# Computational notebook: an 80-residue minibinder against 7,8-dihydroneopterin aldolase

Target, 7,8-dihydroneopterin aldolase from Syntrophomonadaceae (possibly one domain of it): MDSIILKGLEFMACHGVLPQEKSEPQPFIVDAHLYLDLRAAAVSDDLARGVDYSQVYQSIEAVVQGSTFNLIETLAENIARRILEEYPVEAAAITVKKPQAPMPGPFQYAGVHIFRERS

Starting binder, 80 residues: GELSEEEKEIREEKRKMLMDIRRNVFRRDLRRLKAQGASEEEIKALVEKYRRAAKAQPNIHSKKDEKEFDKVLEKFVKEQ

Co-folded model of the target and the binder:
């Protein structure tokens, strides 16, 4: 199935269970894949017949910045829900990476990947 | 025990990536504030928000790293 890809979206936000994570912003990286048939936009060369990925960026940012969640699972769920509510897409795949997650040893990032379909 | 050379490289690469993200997001937020006609107080508040967040991070506790990031913040404020 065709998709729009937003990869490596960078944010400074407050998500986590620890008190300092709720008050001090830290990096989060978001990937989003929006699944829809792209032919109507592609044939017409008309943005109004497709999904404006700059608007999708703003929708994702609004979720990332508009709340403080305990879990990145919850953040990813809310991003997917917002996308499915606001855009005419069949499904959304969301990845949230938290490179400064509190961990007992060296790592690159902790993250979640979810897939949600329009019900 | 001591970190291997490979482990030291991984930590340095992560530190650079995190500093880049902080720089990129700060620049975006600053451009938006200036485009909205933000006051000097609002710009100062944005600068202090990013300084505080950088100090809270385990990878950016050295005074050298703090000074480097402060110069980046000052540079971007002046570019407008």
């Amino acid at each position: 199935m065709d998709s729009i890809i937003l990869k490596g979206l960078e944010f400074m936000a407050c998500h986590g269970v620890l008190p300092q994570e709720k008050s001090e912003p830290q990096p989060f990286i978001v990937d989003a894949h929006l699944y829809l048939d792209l032919r109507a936009a592609a044939v017409s060369d008309d943005l109004a017949r497709g999904v404006d990925y700059s608007q999708v960026y703003q929708s994702i940012e609004a979720v990332v910045q508009g709340s403080t969640f305990n879990l990145i699972e919850t953040l990813a769920e809310n991003i997917a829900r917002r996308i499915l509510e606001e855009y005419p897409v069949e499904a959304a795949a969301i990845t949230v990476k938290k490179p400064q997650a509190p961990m007992p040893g060296p790592f690159q990032y902790a993250g979640v990947h979810i897939f949600r379909e329009r019900s | 025990g001591e970190l291997s050379e490979e482990e030291k490289e991984i930590r340095e690469e992560k530190r650079k990536m995190l500093m880049d993200i902080r720089r990129n997001v700060f620049r975006r937020d600053l451009r938006r504030l200036k485009a909205q006609g933000a006051s000097e107080e609002e710009i100062k508040a944005l600068v202090e928000k990013y300084r505080r967040a950088a100090k809270a991070q385990p990878n950016i506790h050295s005074k050298k790293d703090e000074k480097e990031f402060d110069k980046v913040l000052e540079k971007f404020v002046k570019e407008q």

The structures and the binding outcomes below were all computed; none was measured. The target enzyme belongs to the folate biosynthesis pathway.

The site on the target mixes greasy and polar ground. Strands supply E10, F11, M12, P27 and I29; loops supply E24, P25, P99, Q100, F107 and Q108; a helix supplies Y57 and E61. Three of these residues, E10, E24 and E61, are acidic.

The starting binder meets this surface mostly with helix 1. Its L18 and I21 cover the target's prolines and I29, while V25 sits on E10, F11 and M12. K14 reaches the backbone of P99 and F107 through its side chain, R22 hydrogen-bonds to Q100, and N24 to E10. R28 and R32 both form salt bridges with E61, and R28 also hydrogen-bonds to Y57. The binder's own D29 lies near E61, where like charges meet. Helix 2 adds K49 and A53 on P25, Y50 on M12, and R52 and A56 on E24. In the loop that follows, Q57 hydrogen-bonds to Q100.

Each trial was built on the current lead, the best-ranked design up to that point, and compared with it.

## 1. I10→V + L18→M

I10→V + L18→M, both in helix 1, ranked lower than the starting design, which remained the current lead. L18 had covered the target's P27, P99 and Q100; M18 kept P99 and Q100 but lost P27. V10 gained a contact with Q108, which I10 had only grazed. The lost coverage of P27 may have cost more than the new contact returned, though the two mutations were not tested apart.

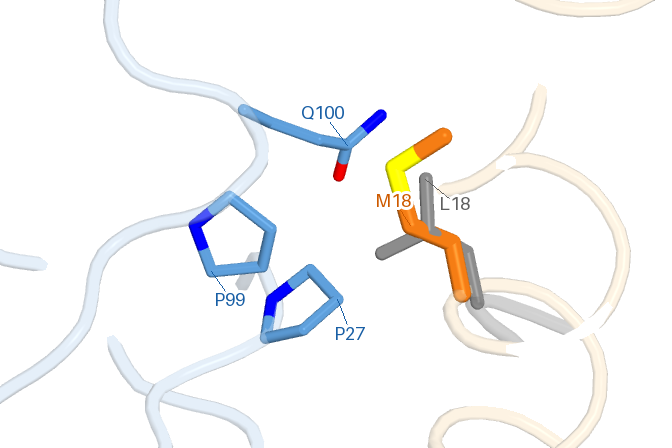
L18→M near the target's P27, P99 and Q100, with the old side chain in gray, the new one in orange and the target's residues in blue. Only one of the repeated predictions is pictured each time, with dashes for its possible hydrogen bonds; the text follows the consensus of the predictions, so the two can differ.

## 2. I21→R + R22→H

I21→R + R22→H was strongly disfavored by the calculation, and the current lead stayed as it was. In the lead, I21 nestled against the target's E10, P27 and I29, while R22 lay on M12 and P27 and hydrogen-bonded to Q100. The model did not settle on a reliable placement for the variant, so its new contacts cannot be read. A likely reason is that a charged arginine replaced a greasy side chain facing P27 and I29.

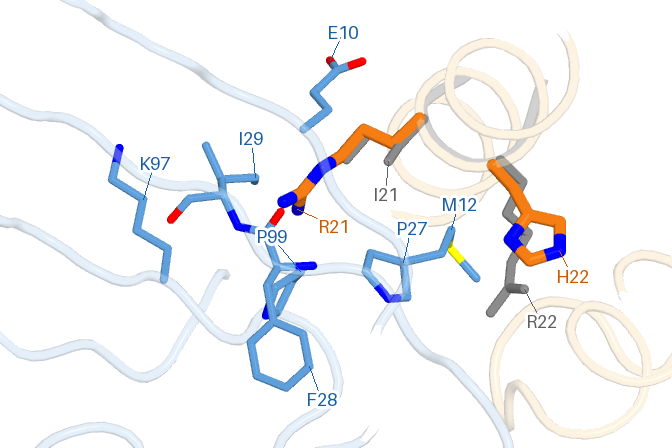
I21→R and R22→H, with the variant laid onto the earlier design's pose, near the target's E10, M12, P27 and I29.

## 3. V25→A + R28→K + A56→G

V25→A + R28→K + A56→G made a far poorer predicted binder, and the lead was kept. A25 touched only the target's M12, where V25 had also covered E10 and F11. K28 preserved both the hydrogen bond to Y57 and the salt bridge with E61. G56 no longer reached E24. Elsewhere, R22 lost P27 and N24 lost its hydrogen bond to E10. The smaller side chain at 25 probably left part of the strand surface uncovered, but the shares of the three mutations are unknown.

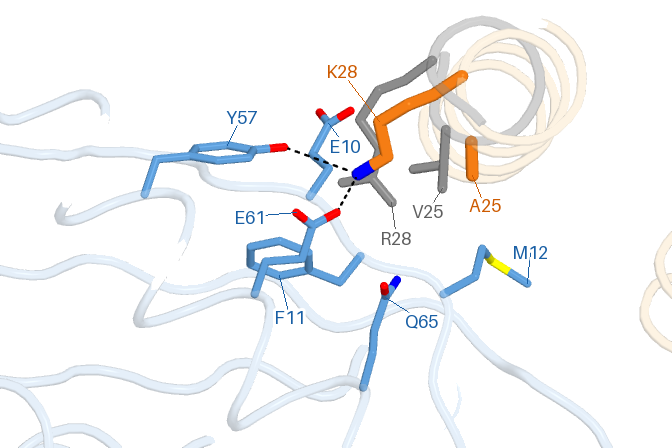
V25→A and R28→K near the target's E10, F11, M12, Y57 and E61.

## 4. R11→A + N24→R + K55→R

R11→A + N24→R + K55→R ranked higher than the starting design and became the current lead. N24 had hydrogen-bonded to the target's E10; R24 formed a salt bridge with it instead. R11 had only skimmed P106, and A11 touched nothing steadily. Position 55, in helix 2, had no steady target contact before or after. Pairing a positive charge with acidic E10 is the most visible gain, although the other two mutations could have contributed.

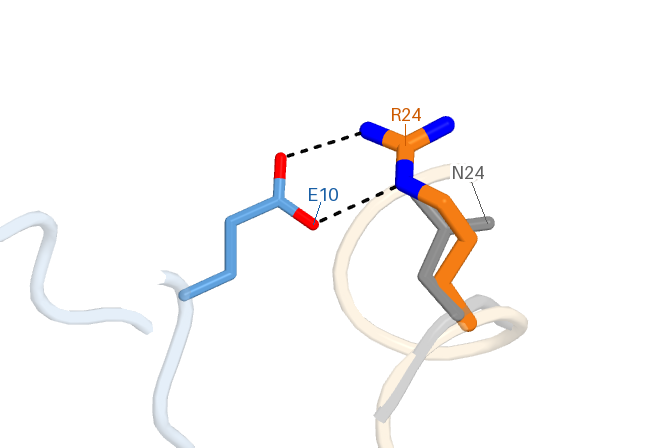
N24→R beside the target's E10.

## 5. M17→W + R22→A

M17→W + R22→A was favored by the calculation over the design from trial 4 and took its place as the current lead. M17 had no steady contact in that design; W17 lay against the target's I29 and P99. A22 kept M12 but gave up P27 and the hydrogen bond to Q100. Nearby, P58 gained a contact with Q100 as I60 lost one. The large aromatic surface of tryptophan plausibly suits this greasy patch and may have outweighed the contacts lost at 22.

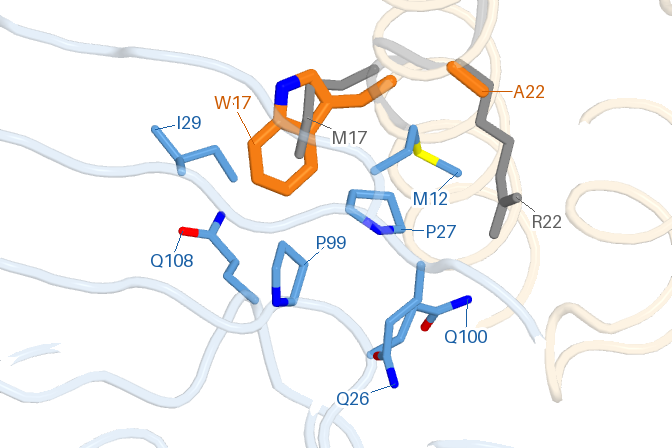
M17→W and R22→A near the target's M12, P27, I29, P99 and Q100.

## 6. R32→K + A53→T

R32→K + A53→T came out as a poorer predicted binder, leaving the lead from trial 5 in place. K32 still formed the salt bridge with the target's E61, and T53 still rested on P25. R28 even gained a hydrogen bond to the backbone of E10. The contacts therefore do not explain the lower rank: both replacements held their partners, and the trial cannot say which of them was the problem.

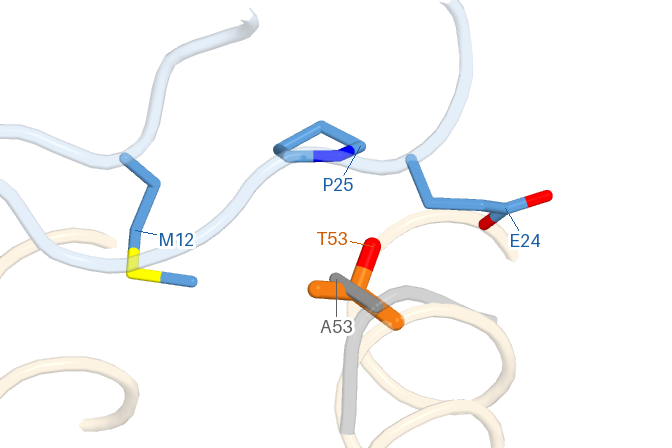
A53→T near the target's M12, E24 and P25.

## 7. K14→R + R28→H + R32→E

K14→R + R28→H + R32→E was disfavored by the calculation, so the lead did not change. R14 kept its side-chain hydrogen bonds to the backbone of the target's P99, F107 and Q108 but lost its packing against P99. H28 hydrogen-bonded to E61, without the hydrogen bond to Y57 or the salt bridge that R28 had made. E32 placed a negative charge near E61, where R32 had offered a positive one. Q57 also lost its hydrogen bond to Q100. Weaker charge pairing around E61 is a reasonable explanation.

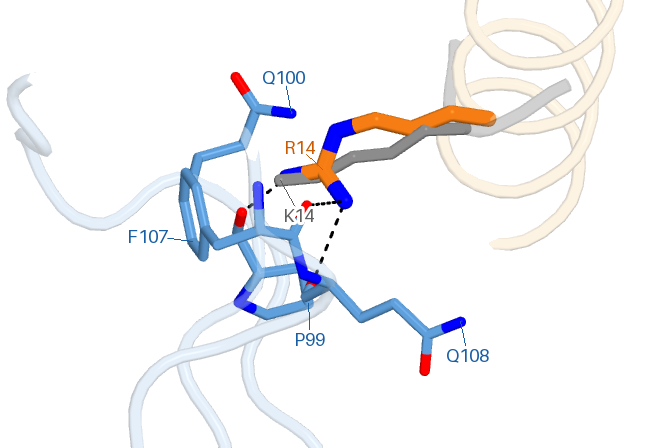
K14→R near the target's P99, Q100, F107 and Q108.

## 8. K49→A + A53→E

K49→A + A53→E, both in helix 2, ranked below the current lead, which was retained. K49 had lain along the target's P25; the short A49 reached nothing steadily. E53 stayed on P25, as A53 had. Q57 picked up a hydrogen bond to the backbone of P25, but Y50 lost its contact with M12. The loss of contact surface from K49 and Y50 may account for the drop, with the part played by E53 unresolved.

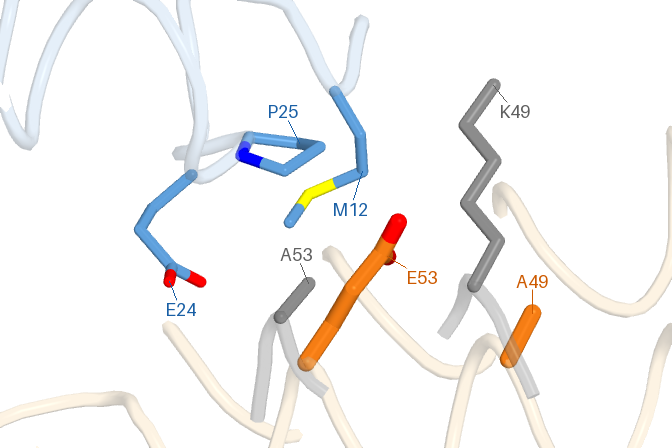
K49→A and A53→E near the target's M12, E24 and P25.

## 9. V25→E + R52→Q

V25→E + R52→Q fell far below the current lead in rank and was not carried forward. V25 had covered the target's E10, F11 and M12, and R52 had formed a salt bridge with E24. No dependable placement emerged for the variant, so the new side chains' contacts are unknown. A negative charge at 25 would be expected to fit poorly beside acidic E10 and greasy F11 and M12. Glutamine, being neutral, also cannot replace the salt bridge at 52.

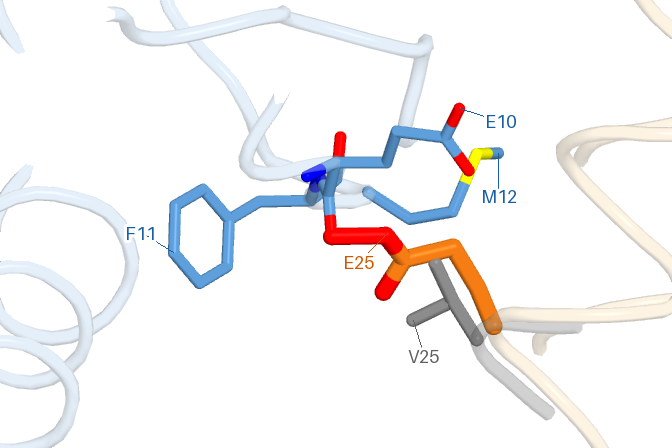
V25→E near the target's E10, F11 and M12.

## 10. K14→I + R28→W

K14→I + R28→W was a much poorer predicted binder than the current lead, which stood. K14 had hydrogen-bonded to the backbone of the target's P99, F107 and Q108 and rested on P99; I14 only skimmed F107 and Q108. W28 likewise just grazed Y57 and E61, where R28 had made a hydrogen bond and a salt bridge. Both replacements exchanged a positive charge for a side chain that cannot provide one, which probably explains much of the loss.

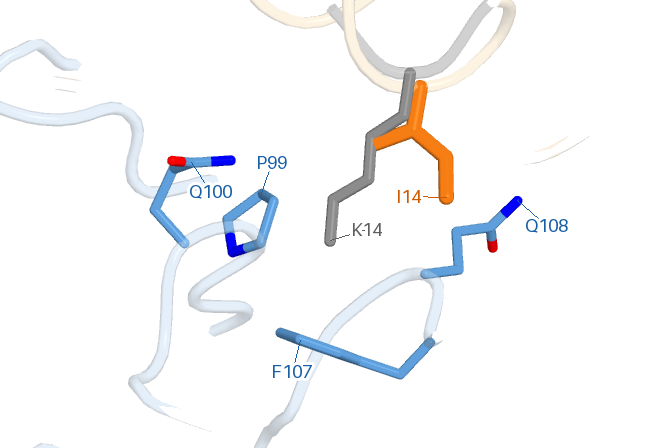
K14→I near the target's P99, Q100, F107 and Q108.

## 11. H61→Y + F76→L

H61→Y + F76→L ranked above the design from trial 5 and became the current lead. H61, in the loop after helix 2, had no steady target contact; Y61 hydrogen-bonded to the target's Q100. Position 76, in helix 3, touched nothing on the target before or after. Around Q100 the contacts were reshuffled: I60 gained one, while Q57 lost its hydrogen bond and P58 its packing. The new polar contact from Y61 is a plausible source of the gain, but an effect of L76 within the binder cannot be excluded.

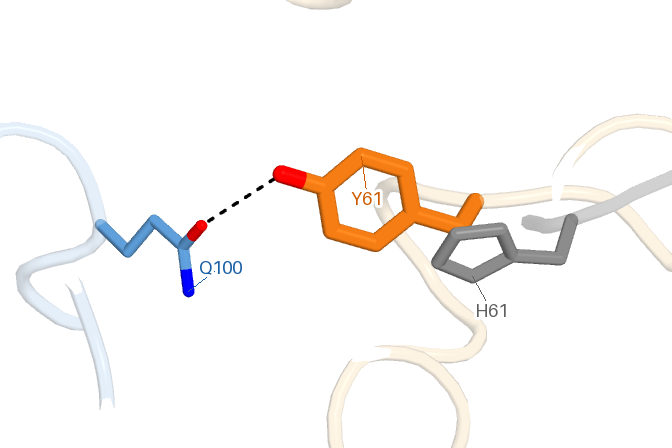
H61→Y beside the target's Q100.

## 12. K14→P + V25→G + R52→L

K14→P + V25→G + R52→L was heavily disfavored by the calculation, and the lead from trial 11 was kept. The lead used K14 on the backbone of the target's P99, F107 and Q108, V25 on E10, F11 and M12, and R52 in a salt bridge with E24. The model gave no trustworthy position for the variant. Proline and glycine both tend to disrupt helices, and these two fell in helix 1, so damage to the binder's own shape may have added to the lost side-chain contacts.

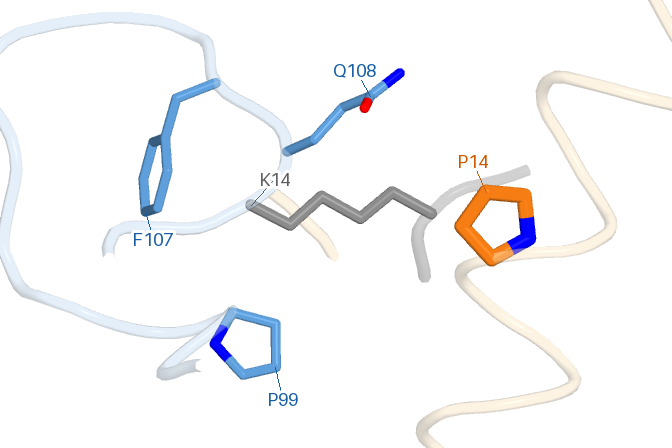
K14→P near the target's P99, F107 and Q108.

## 13. L18→N + A56→K

L18→N + A56→K ranked far lower than the current lead, which remained unchanged. N18 stayed against the target's P27 and Q100 and gained a hydrogen bond to Q100, but lost P99. K56 still lay on E24, as A56 had. K14 gained a contact with F107, while R52 lost its packing on E24. A polar asparagine is a poor substitute for leucine between two prolines, which may outweigh its added hydrogen bond.

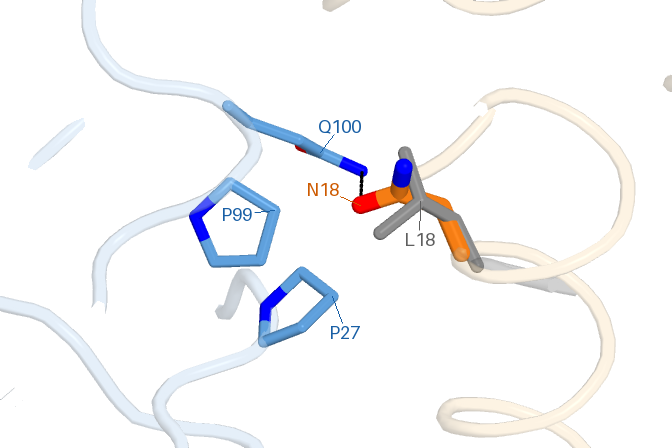
L18→N near the target's P27, P99 and Q100.

## 14. L18→I + V25→L

L18→I + V25→L was a far poorer predicted binder, so the lead carried on. I18 touched the same target residues as L18 had: P27, P99 and Q100. L25 likewise kept E10, F11 and M12. The visible losses were elsewhere, with A22 leaving M12 and Y61 losing its hydrogen bond to Q100. These greasy side chains differ in shape and size, so a poorer fit is possible, but the contacts only partly explain so large a drop.

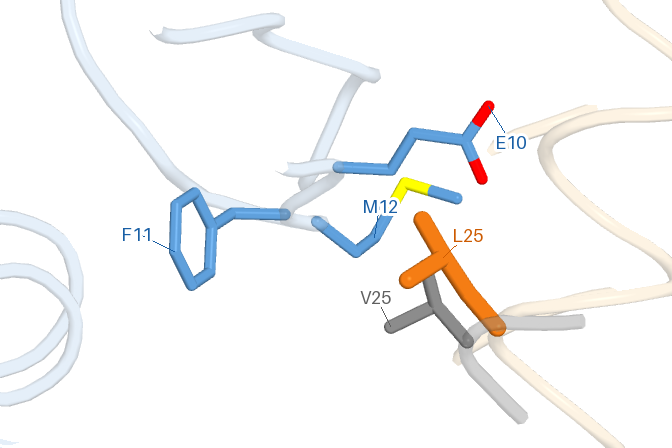
V25→L near the target's E10, F11 and M12.

## 15. R24→N + R32→K

R24→N + R32→K was disfavored by the calculation, and the lead kept its place. R24 had formed a salt bridge with the target's E10; N24, the residue of the starting design, now barely met it. K32 retained the salt bridge with E61. Losing the charge pair at E10 is the clearest likely cause, though R32→K may have contributed despite its preserved contact.

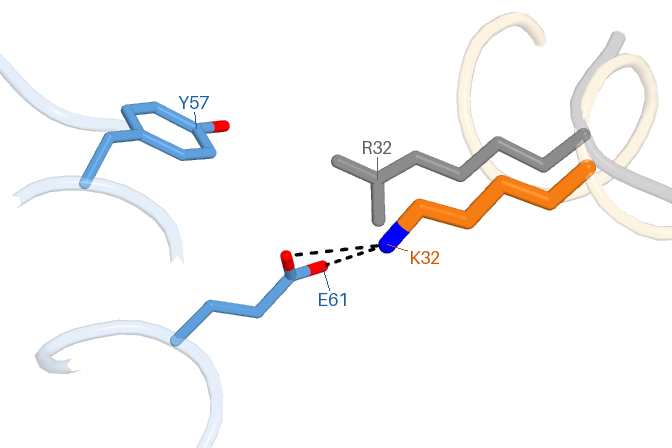
R32→K near the target's Y57 and E61.

## 16. K14→T + I60→V

K14→T + I60→V dropped far below the current lead, which was not replaced. T14 only brushed the target's F107 and Q108, losing the hydrogen bonds and the P99 packing that K14 had supplied. V60 had a fainter contact with Q100 than I60, and R52 lost its packing on E24. Threonine is shorter than lysine and uncharged, so it probably could not span the same distance to the loops.

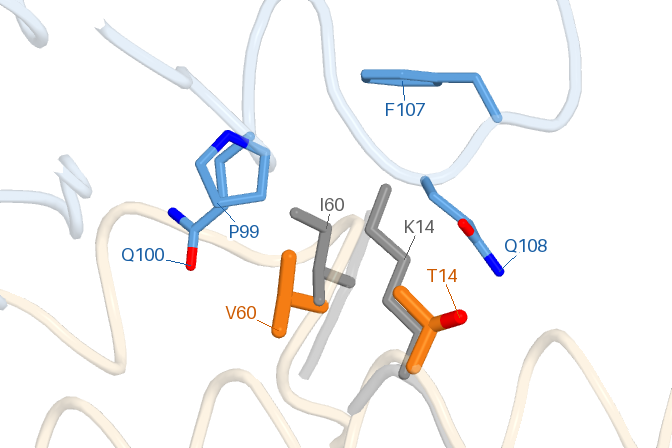
K14→T and I60→V near the target's P99, Q100, F107 and Q108.

## 17. R28→I + K49→M

R28→I + K49→M was strongly disfavored by the calculation, and the lead was left alone. I28 had no steady contact, so the hydrogen bond to the target's Y57 and the salt bridge with E61 both disappeared. M49 still rested on P25, as K49 had. The likeliest reason is that isoleucine offers neither charge nor polarity to E61 and Y57, although the loss of positive charge at 49 was not tested separately.

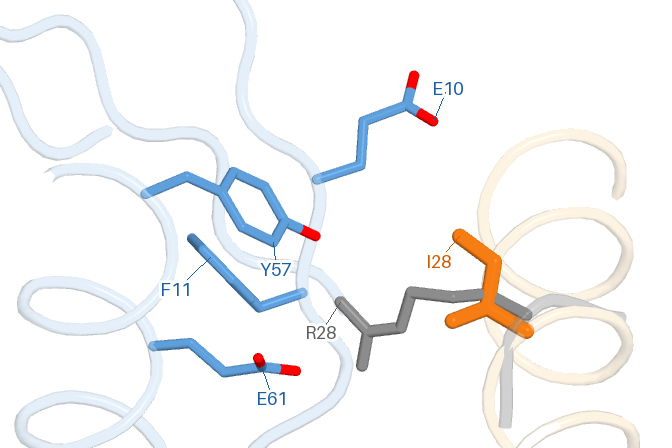
R28→I near the target's E10, F11, Y57 and E61.

## 18. L18→I + R28→H

L18→I + R28→H ranked far below the current lead, which was retained. I18 again touched the target's P27, P99 and Q100, just as L18 had. H28 kept a hydrogen bond to E61 but lost the one to Y57 and the salt bridge. Y61 also lost its hydrogen bond to Q100. The weaker polar contacts at 28 offer a partial explanation, and the effect of I18 cannot be separated from them.

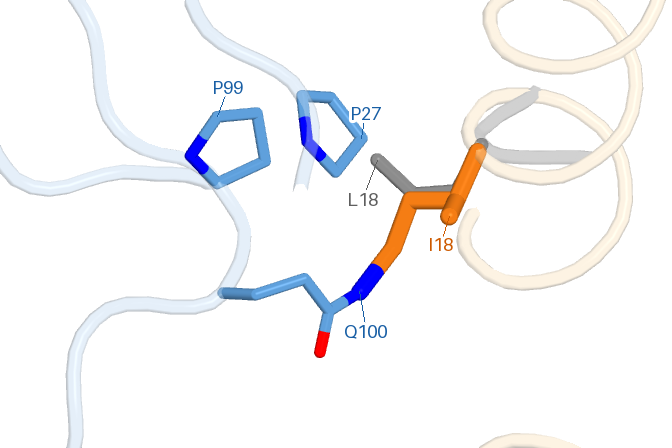
L18→I near the target's P27, P99 and Q100.

## The best design and what this target wants

The design from trial 11 was the overall best, ranking far above the starting design. It carries R11→A, M17→W, R22→A, N24→R, K55→R, H61→Y and F76→L.

Final binder: GELSEEEKEIAEEKRKWLMDIARRVFRRDLRRLKAQGASEEEIKALVEKYRRAARAQPNIYSKKDEKEFDKVLEKLVKEQ

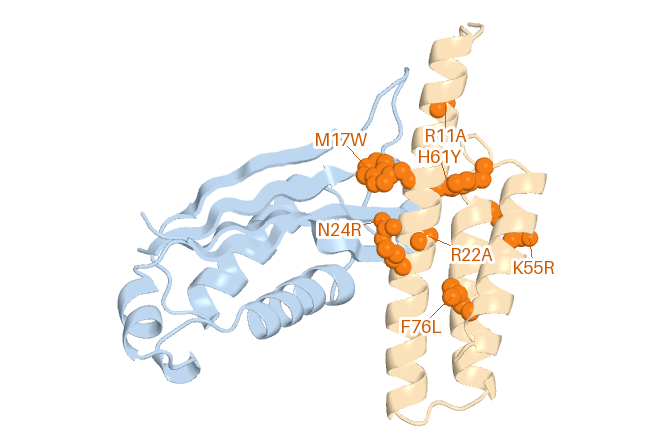
The whole final complex, with the target in pale blue, the binder in pale orange and the side chains that differ from the start as orange spheres.

Every trial combined mutations, so these lessons describe what the predictions favor, not the proven effect of any single change.

Helix 1 carries most of the interface. Its greasy stripe is W17, L18, I21 and V25, facing the target's P27, I29, P99, F11 and M12. The predictions favor a large aromatic at 17 and leucine at 18; methionine, asparagine and isoleucine at 18 all came in lower-ranked designs. Valine is favored at 25, where alanine, leucine, glycine and glutamate all accompanied large drops. The one charged residue tried at 21 did too.

The polar positions want long, positively charged side chains. Lysine at 14 reaches the backbone of P99, F107 and Q108. Arginine came closest to replacing it, yet still in a lower-ranked design, while isoleucine, threonine and proline appeared in far poorer ones. Arginine at 24 pairs with E10, and arginine at 28 serves both Y57 and E61. Arginine at 32 also pairs with E61. Lysine at 28 or 32 kept the listed contacts but never appeared in a higher-ranked design, so preserving a salt bridge was not enough to ensure a good rank.

Helix 2 gives support through K49 and A53 on P25, Y50 on M12, and R52 and A56 on E24. No mutation tried at 49, 52, 53 or 56 came in a higher-ranked design, though their separate effects remain unclear. In the loop beyond, tyrosine at 61 adds a hydrogen bond to Q100.

What to avoid follows from the surface: negative charge near E10 or E61, polar or charged side chains in the greasy stripe, short or uncharged ones where K14 and R28 reach, and helix-disrupting residues in helix 1. Even close look-alikes deserve caution, because similar contacts did not guarantee a similar predicted outcome.